The target is a HicB family antitoxin from a Cyanophyceae toxin-antitoxin system.

Target sequence: MTLIANYVKRYSYLVEYSTEDEAYLARCVELGIVAHGETQEEALAAIKTATKVHLQMLKEDSEPLPEPLSLQRFSGKLNLRMSPEKHREIVLRAKALGVSINYYINSRL

Starting minibinder sequence: MTRKEAIKRSREIAKLAEKEGDYVYVVFFDKNGKAKMRMEYLSEELKEKVEELNEEAEKSGIKLVFVIASKRYLEQ

Computed backbone of the complex, before any changes:
């Protein structure tokens, strides 16, 4: 199985019906591209074909292929920025509940 | 033109491309404009149809990107 085929197999796809477009839309998350179809199956097949072509073009242009999210490691640490007002609200609410800010944020996700 | 009309016309172009061979057209709604397009595998007639549709869609504020590949190209 080729490198591109392995990437396509492991990329994340989201399929939904769009009432506005009167079509099923399928998105490859890692590439940020969208295809359409008259059925869920057609839209999914279309986005996989589009993904293969896009990756081949990146390869031909010597551009890096985005790593599949499913294969990435996530530490669970992130740098979060927010408005001063939202920051104050989170501090107040965590204090009122007697929990850490991290615990409070996670409980609200 | 509406997005529904653009989708319909793009599907007709895709069907024509498939009849000429193993080629598949895919339409992207790419808000960032980073999608790439390879037209060298198209007949001149199909290139014209793609360009005409894209021009009309752009006048309506719709971005369409056609992705065309032969089966041979994808399986290299």
């Amino acid at each position: 199985m080729t490198l591109i085929a392995n990437y396509v197999k492991r990329y994340s796809y989201l399929v939904e019906y769009s009432t506005e477009d009167e079509a099923y839309l399928a998105r490859c998350v890692e590439l940020g591209i969208v295809a359409h179809g008259e059925t869920q199956e057609e839209a999914l097949a279309a986005i996989k074909t589009a993904t293969k072509v896009h990756l081949q073009m990146l390869k031909e242009d010597s551009e890096p292929l985005p790593e599949p999210l499913s294969l990435q490691r996530f530490s669970g640490k992130l740098n979060l920025r927010m408005s001063p007002e939202k920051h104050r609200e989170i501090v107040l609410r965590a204090k009122a509940l007697g929990v850490s800010i991290n615990y409070y944020i996670n409980s609200r996700l | 033109m509406t997005r529904k009309e653009a989708i319909k016309r793009s599907r007709e172009i895709a069907k024509l491309a498939e009849k000429e061979g193993d080629y598949v057209y895919v339409v992207f709604f790419d808000k960032n404009g980073k999608a790439k397009m390879r037209m060298e595998y198209l007949s001149e007639e199909l290139k014209e149809k793609v360009e005409e549709l894209n021009e009309e869609a752009e006048k309506s504020g719709i971005k369409l990107v056609f992705v065309i590949a032969s089966k041979r190209y994808l399986e290299q």

All structures and binding outcomes here are computed predictions, not assay results.

## Design 1

The binder takes tyrosine in place of Arg3, arginine in place of Lys4, leucine in place of Phe29 and leucine in place of Arg38. Arg3 and Lys4, on its first helix, form salt bridges with target Asp21 and Glu22 respectively. Phe29 grazes target Val34, and Arg38, in a loop, lies against target Met57 while pairing with Glu60 and Asp61.

Grafting these onto the starting design is predicted to loosen its grip. No reliable pose emerges, but removing two positive charges that face acidic residues is a plausible cause.

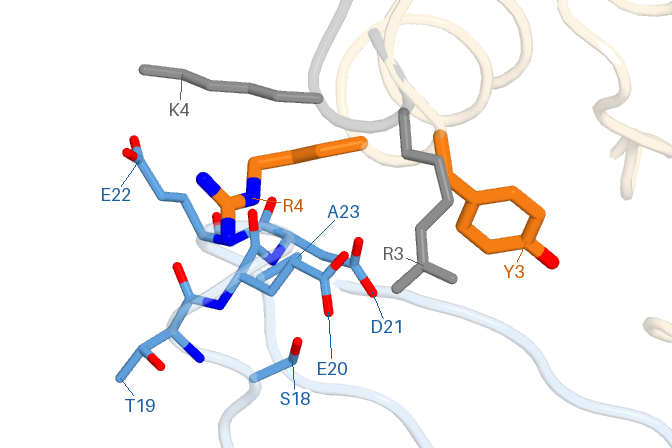
Tyr3 and Arg4 (orange) and the old side chains (gray), laid onto the earlier pose near target Asp21 and Glu22 (blue). Throughout, dashed lines are the polar contacts of just the one model drawn; the text follows the consensus of the predictions, so the two can differ.

## Design 2

Tyrosine goes in place of binder Arg3 and glutamate in place of Lys4, the partners of target Asp21 and Glu22.

This variant is predicted to be a weaker binder than the running best, still the starting design. Its placement is uncertain. Neither new residue can bridge to an acid, and Glu4 may repel target Glu22.

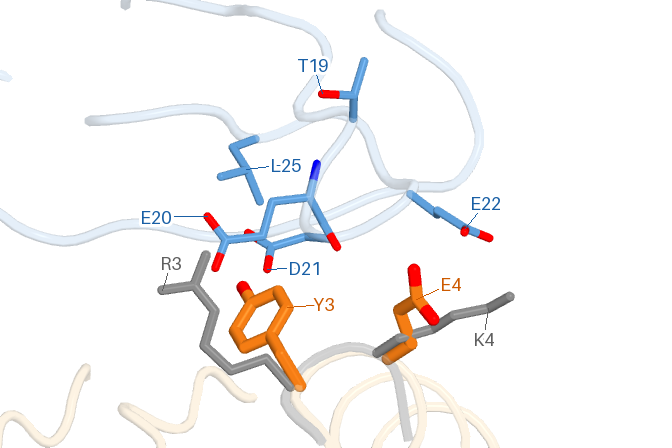
Tyr3 and Glu4 laid onto the earlier pose near target Asp21 and Glu22.

## Design 3

The binder gets methionine in place of Arg38, which pairs with target Glu60 and Asp61, and valine in place of Leu74, which rests against target Val53 from the third helix.

The predicted binding outlook is negative, and no dependable complex is found. Methionine has length but no charge, and valine has less reach than leucine, so either could contribute.

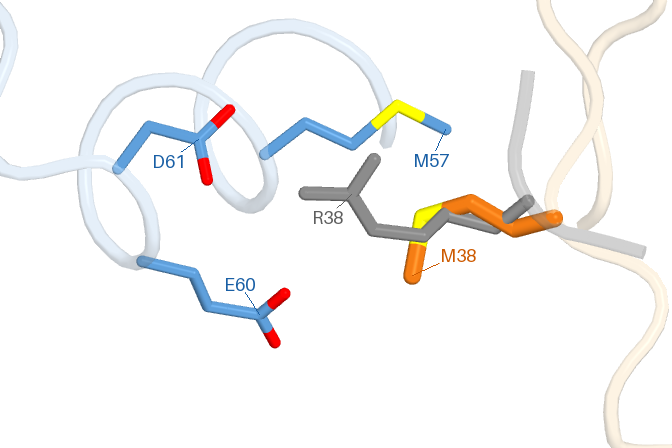
Met38 laid onto the earlier pose near target Met57, Glu60 and Asp61.

## Design 4

Asparagine goes in place of Val26, on the binder's first strand, and glutamine in place of loop residue Met37. Val26 contacts target Thr49 and Ala50, while Met37 only brushes target Met57.

Affinity is estimated to be higher than that of the running best, and both substitutions carry forward. Asn26 meets target His36, and Gln37 remains peripheral. Binder Tyr25 gains target Ala46 and Thr49, Val27 trades target His36 for Ile33, and Phe28 leaves target Ala50. The strand seems to settle differently, which may matter more than either new side chain.

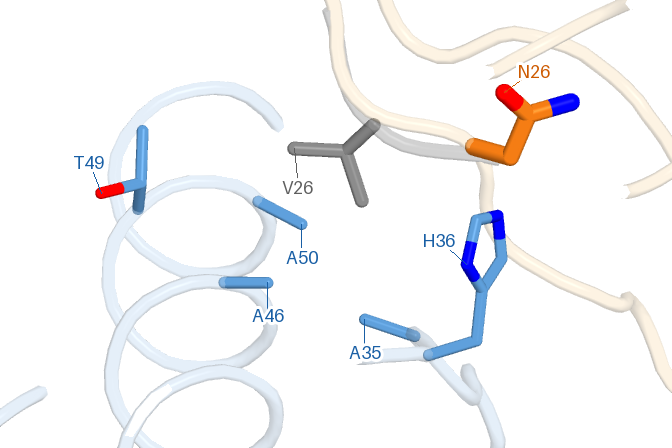
Asn26 in place of valine, with target His36, Thr49 and Ala50.

## Design 5

The binder receives leucine in place of Arg11 and serine in place of Gln37. Arg11, on the first helix, now touches target His36 and hydrogen-bonds to the Gly37 backbone. Gln37 skims target Met57.

With these applied, contact with the target is expected to weaken. Leucine cannot supply that hydrogen bond, but without a trustworthy pose the cost cannot be assigned to either position.

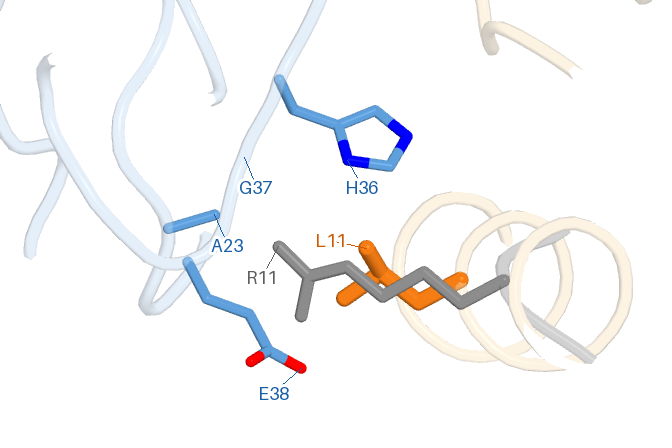
Leu11 in place of arginine, near target His36, Gly37 and Glu38.

## Design 6

The binder takes phenylalanine in place of Tyr25, methionine in place of Phe28, glycine in place of Phe29 and phenylalanine in place of Leu74. On the target, Tyr25 touches Ala46 and Thr49, Phe28 makes a backbone hydrogen bond with Val34, Phe29 grazes Gly32, and Leu74 meets Lys52 and Val53.

Carrying these, the binder is predicted to bind worse than the running best, and its position is unresolved. Flexible glycine may unsettle the strand right beside its backbone pairing.

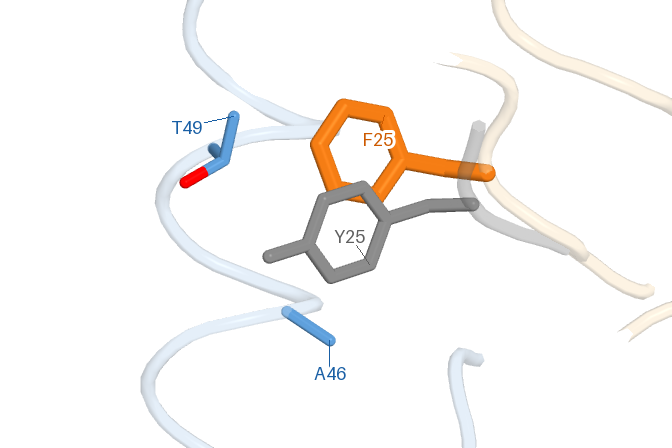
Phe25 in place of tyrosine, near target Ala46 and Thr49.

## Design 7

Histidine goes in place of binder Arg11, which contacts target His36 and Gly37, and arginine in place of Tyr73. From the third helix, Tyr73 lies along target Gln56, Met57 and Glu60, hydrogen-bonding to Glu60 and the Met57 backbone.

Adding this pair to the running best loosens its modelled grip. No convincing pose results. Losing the aromatic ring against the target helix may hurt, as may the shorter reach at position 11.

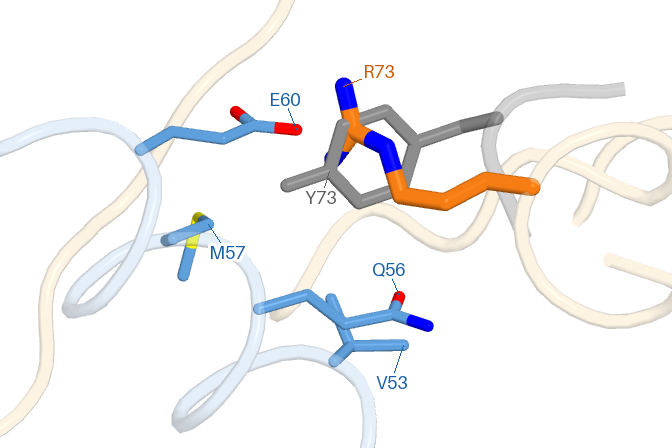
Arg73 in place of tyrosine, near target Gln56, Met57 and Glu60.

## Design 8

The binder gets arginine in place of Lys15, asparagine in place of Tyr25, leucine in place of Asn26 and isoleucine in place of Phe29. Lys15 has no lasting target contact. Tyr25 touches target Ala46 and Thr49, Asn26 meets target His36, and Phe29 skims target Gly32.

The variant is a stronger predicted binder and becomes the running best. Asn25 hydrogen-bonds to target His36, Ile29 nestles against target Ile33, and binder Asp30 gains a backbone hydrogen bond with target Gly32. Leu26 makes only light contact and Arg15 nothing steady. Longer strand pairing probably outweighs the contacts lost between binder Ile7 and target Asp21, and between binder Leu74 and target Val53.

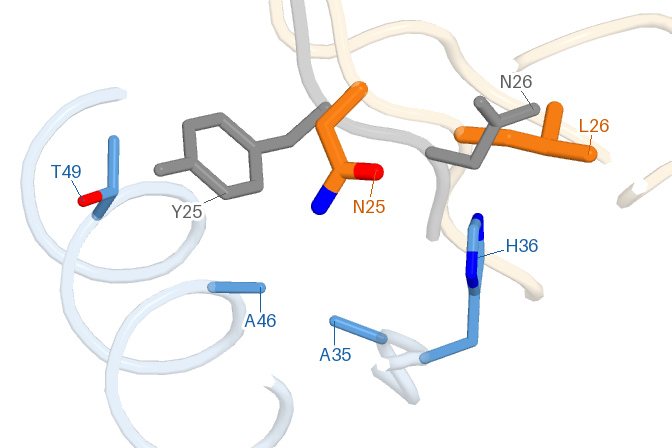
Asn25 and Leu26 in place of tyrosine and asparagine, with target Ala35, His36, Ala46 and Thr49.

## Design 9

Aspartate goes in place of binder Asn25, the hydrogen-bond partner of target His36. With it come lysine in place of Glu58, on the second helix, and glycine in place of Val65, on the second strand, both without steady target contact.

The predicted outlook is strongly positive, and all three carry forward. Asp25 keeps the hydrogen bond, while Lys58 and Gly65 stay clear of the target. Binder Val27 gains target Ala35, and binder Lys34 bridges to target Glu63. A carboxylate may suit histidine better than an amide does, though the other substitutions could help through overall charge or fold.

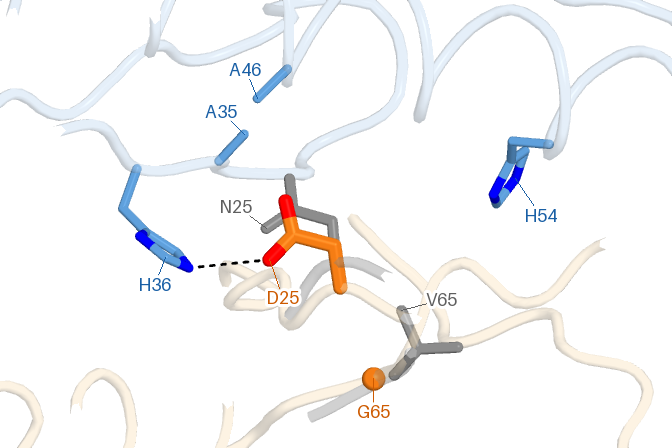
Asp25 and Gly65 in place of asparagine and valine, with target Ala35, His36, Ala46 and His54.

## Design 10

The binder takes tyrosine in place of Asp25, which hydrogen-bonds to target His36, and isoleucine in place of Phe28, whose backbone pairs with target Val34.

Estimated affinity is far lower than that of the running best. Ile28 keeps the backbone bond, but Tyr25 contacts target Ala46 instead of His36. Binder Arg11, Tyr23 and Tyr73 lose interactions with target Glu38, Thr49 and Gln56 respectively. A few contacts appear, including binder Ser10 with target His36, yet apparently fail to compensate. This fits a preference for a small polar residue at position 25, although Ile28 may share the cost.

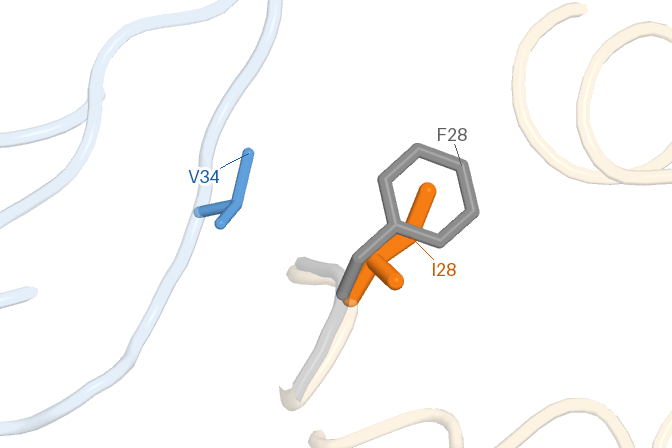
Ile28 in place of phenylalanine, beside target Val34.

## Design 11

Phenylalanine goes in place of binder Lys4, which touches target Asp21 and bridges to Glu22, and methionine in place of Arg38, the partner of target Glu60 and Asp61.

With both applied, modelled binding weakens. Phe4 still touches the same acids but cannot pair with them, and Met38 finds no lasting contact. Hydrophobic bulk seems a poor replacement for complementary charge.

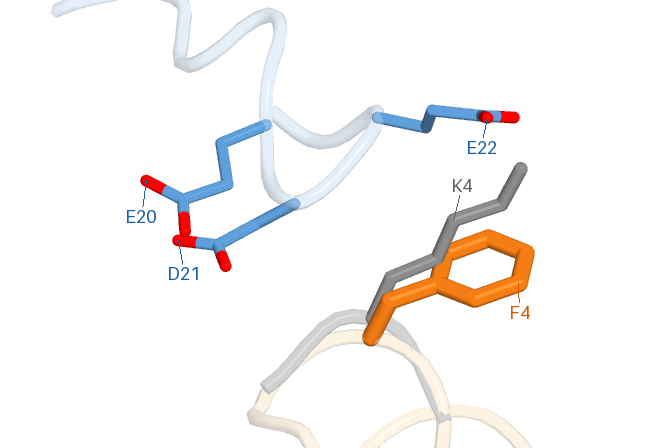
Phe4 in place of lysine, near target Asp21 and Glu22.

## Design 12

The binder receives valine in place of Ile7, glutamine in place of Arg38 and phenylalanine in place of Leu74. On the target, Ile7 rests against His36, Arg38 bridges to Glu60 and Asp61, and Leu74 now meets Thr49.

Carrying these, the binder is expected to bind much worse, and it cannot be placed reliably. Glutamine is polar but neutral, so lost salt bridges are one likely cause, alongside altered fit at the two hydrophobic positions.

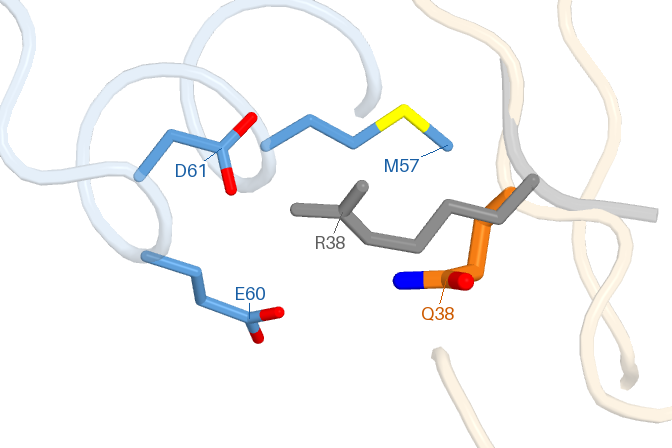
Gln38 in place of arginine, near target Met57, Glu60 and Asp61.

## Design 13

Tryptophan goes in place of binder Leu26, now settled against target His36, and leucine in place of Ile29, which in this model only brushes target Gly32 and Ile33.

Grafting these onto the running best greatly loosens its predicted grip. Trp26 merely grazes target His36, and Leu29 remains marginal. Binder Asp25 loses its hydrogen bond to target His36, and Tyr73 trades its bond to target Gln56 for contact with Val53 and Glu60. The large indole may dislodge the neighboring aspartate.

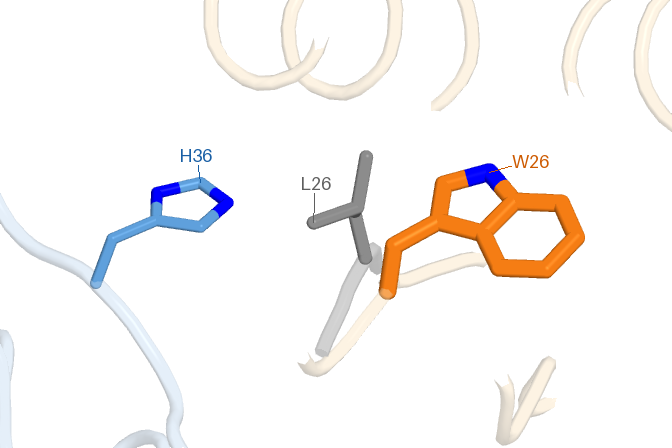
Trp26 in place of leucine, beside target His36.

## Design 14

The binder takes alanine in place of Arg3, aspartate in place of Lys36, glycine in place of Arg38 and glutamate in place of Gln76. Arg3 pairs with target Asp21, and Arg38 with target Glu60 and Asp61. Lys36 lies across target His54, Met57 and Leu58 and bridges to Asp61 and Glu63. Gln76 skims target Lys52.

This is a much weaker predicted binder, with no credible pose. Basic residues disappear opposite both acidic patches, and Asp36 probably adds repulsion.

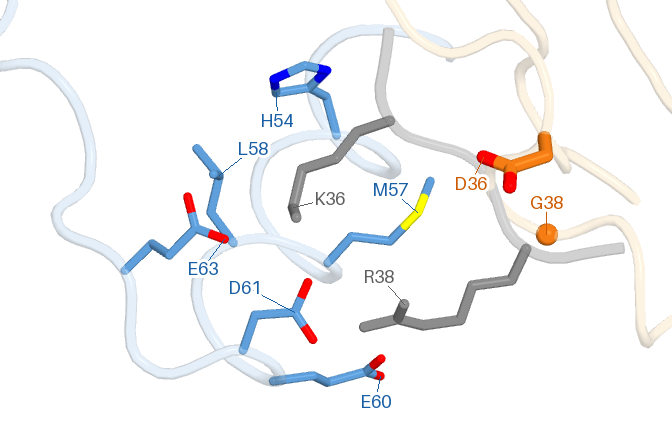
Asp36 and Gly38 laid onto the earlier pose near target Met57, Glu60, Asp61 and Glu63.

## Design 15

Isoleucine goes in place of both Asp22, on the binder's first strand, and Leu64, on its second. Neither has steady target contact.

The predicted outlook is positive, and this becomes the running best. The new residues also stay off the target, so contacts do not explain the gain. Isoleucine favors strands and might stabilize the binder's own sheet.

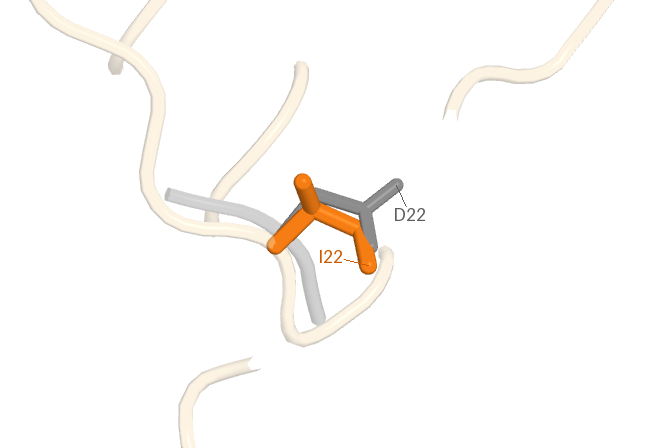
Ile22 in place of aspartate, with no target residue close enough to draw.

## Design 16

The binder gets alanine in place of Val27, which contacts target Val34 and Ala35, and glutamate in place of Arg38, the partner of target Glu60 and Asp61.

Affinity is estimated to be lower than that of the running best. Ala27 only just reaches target Val34. Glu38 still touches target Met57 but sits near the like charge of Glu60. Thinner packing and repulsion probably both contribute.

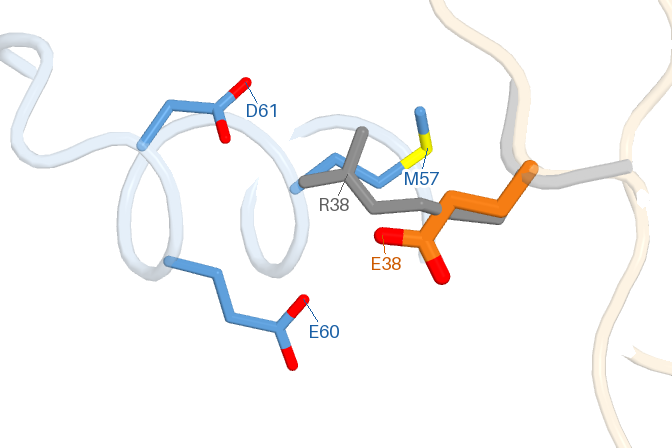
Glu38 in place of arginine, near target Met57, Glu60 and Asp61.

## Design 17

Leucine goes in place of binder Arg11, currently bridged to target Glu38, and tryptophan in place of Tyr73, which touches target Lys52 and hydrogen-bonds to Gln56.

With these applied, predicted binding stays about the same, and the running best is retained. Leu11 grazes target His36, while Trp73 touches target Lys52 and Gln56 without the hydrogen bond. Either the lost polar interactions matter little here, or the larger ring offsets them.

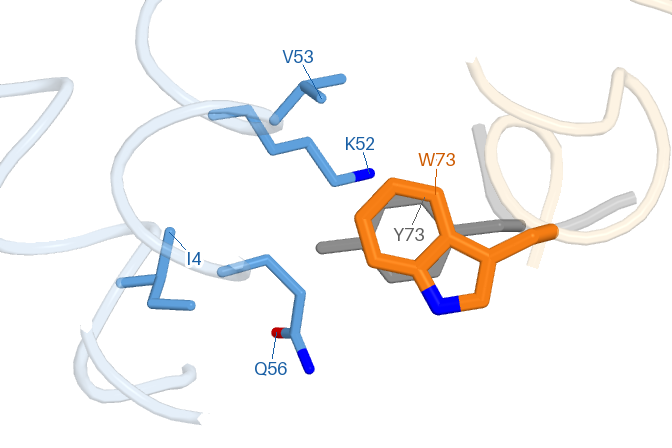
Trp73 in place of tyrosine, near target Lys52, Val53 and Gln56.

## Design 18

The binder takes leucine in place of both Phe28, whose backbone pairs with target Val34, and Arg38, which bridges to target Glu60 and Asp61.

Carrying these, it is predicted to bind far worse than the running best. Leu28 keeps the backbone bond and adds packing against target Val34, while Leu38 touches target Met57 without any salt bridge. Binder Val27 loses target Ala35. The missing charge is a likely cause, though the phenyl ring may also support the strand.

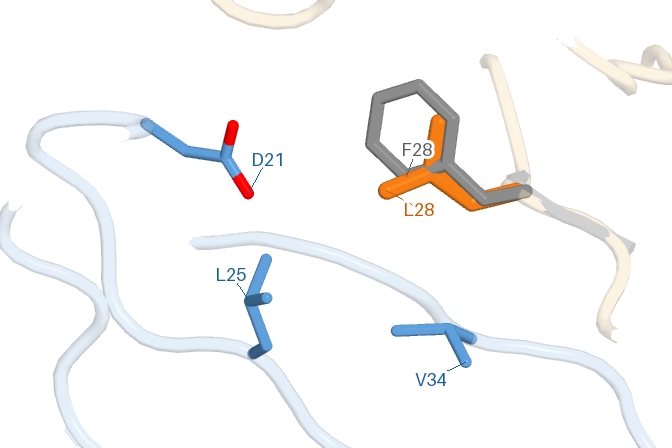
Leu28 in place of phenylalanine, with target Asp21, Leu25 and Val34.

## What this target favors

The overall best is design 15, which combines the substitutions of designs 4, 8, 9 and 15 and is predicted to bind far better than the starting design.

Final sequence: MTRKEAIKRSREIARLAEKEGIYVDLVFIDKNGKAKQRMEYLSEELKEKVEELNEEAKKSGIKIGFVIASKRYLEQ

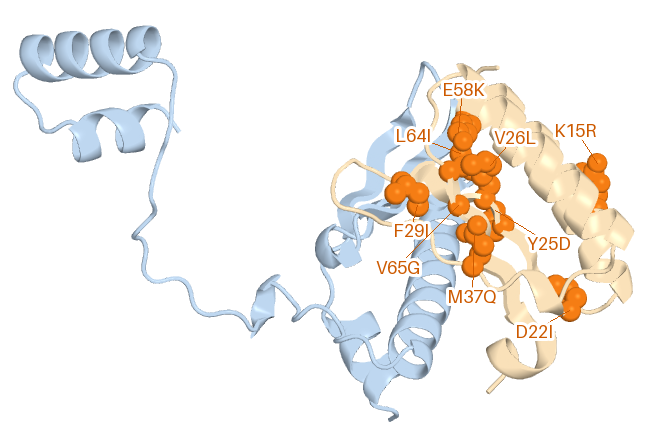
The final complex, with the target pale blue, the binder pale orange and side chains that differ from the start as orange spheres.

The predictions favor a binder strand running along target Gly32 to His36, held by backbone hydrogen bonds from binder Phe28 and Asp30. Asp30 also pairs with target Arg27. The strand does best with aspartate at position 25, facing target His36, and moderately sized hydrophobic residues at 26, 27 and 29.

They also favor positive charge opposite both acidic patches: binder Arg3 and Lys4 at target Asp21 and Glu22, and binder Lys36 and Arg38 at target Glu60, Asp61 and Glu63. Every design that replaces Arg38 fares worse, although none changes it alone.

Binder Ile7 adds hydrophobic contact with target His36, while Tyr23, Val67, Tyr73 and Leu74 cover the target helix from Thr49 to Gln56. Position 73 appears to accept either tyrosine or tryptophan, and the bridge from binder Arg11 to target Glu38 may be dispensable.

The predictions disfavor neutral or acidic residues facing the two acidic patches, bulky rings at binder positions 25 and 26, and replacement of Phe28. Because substitutions always come in groups, each of these preferences remains an inference.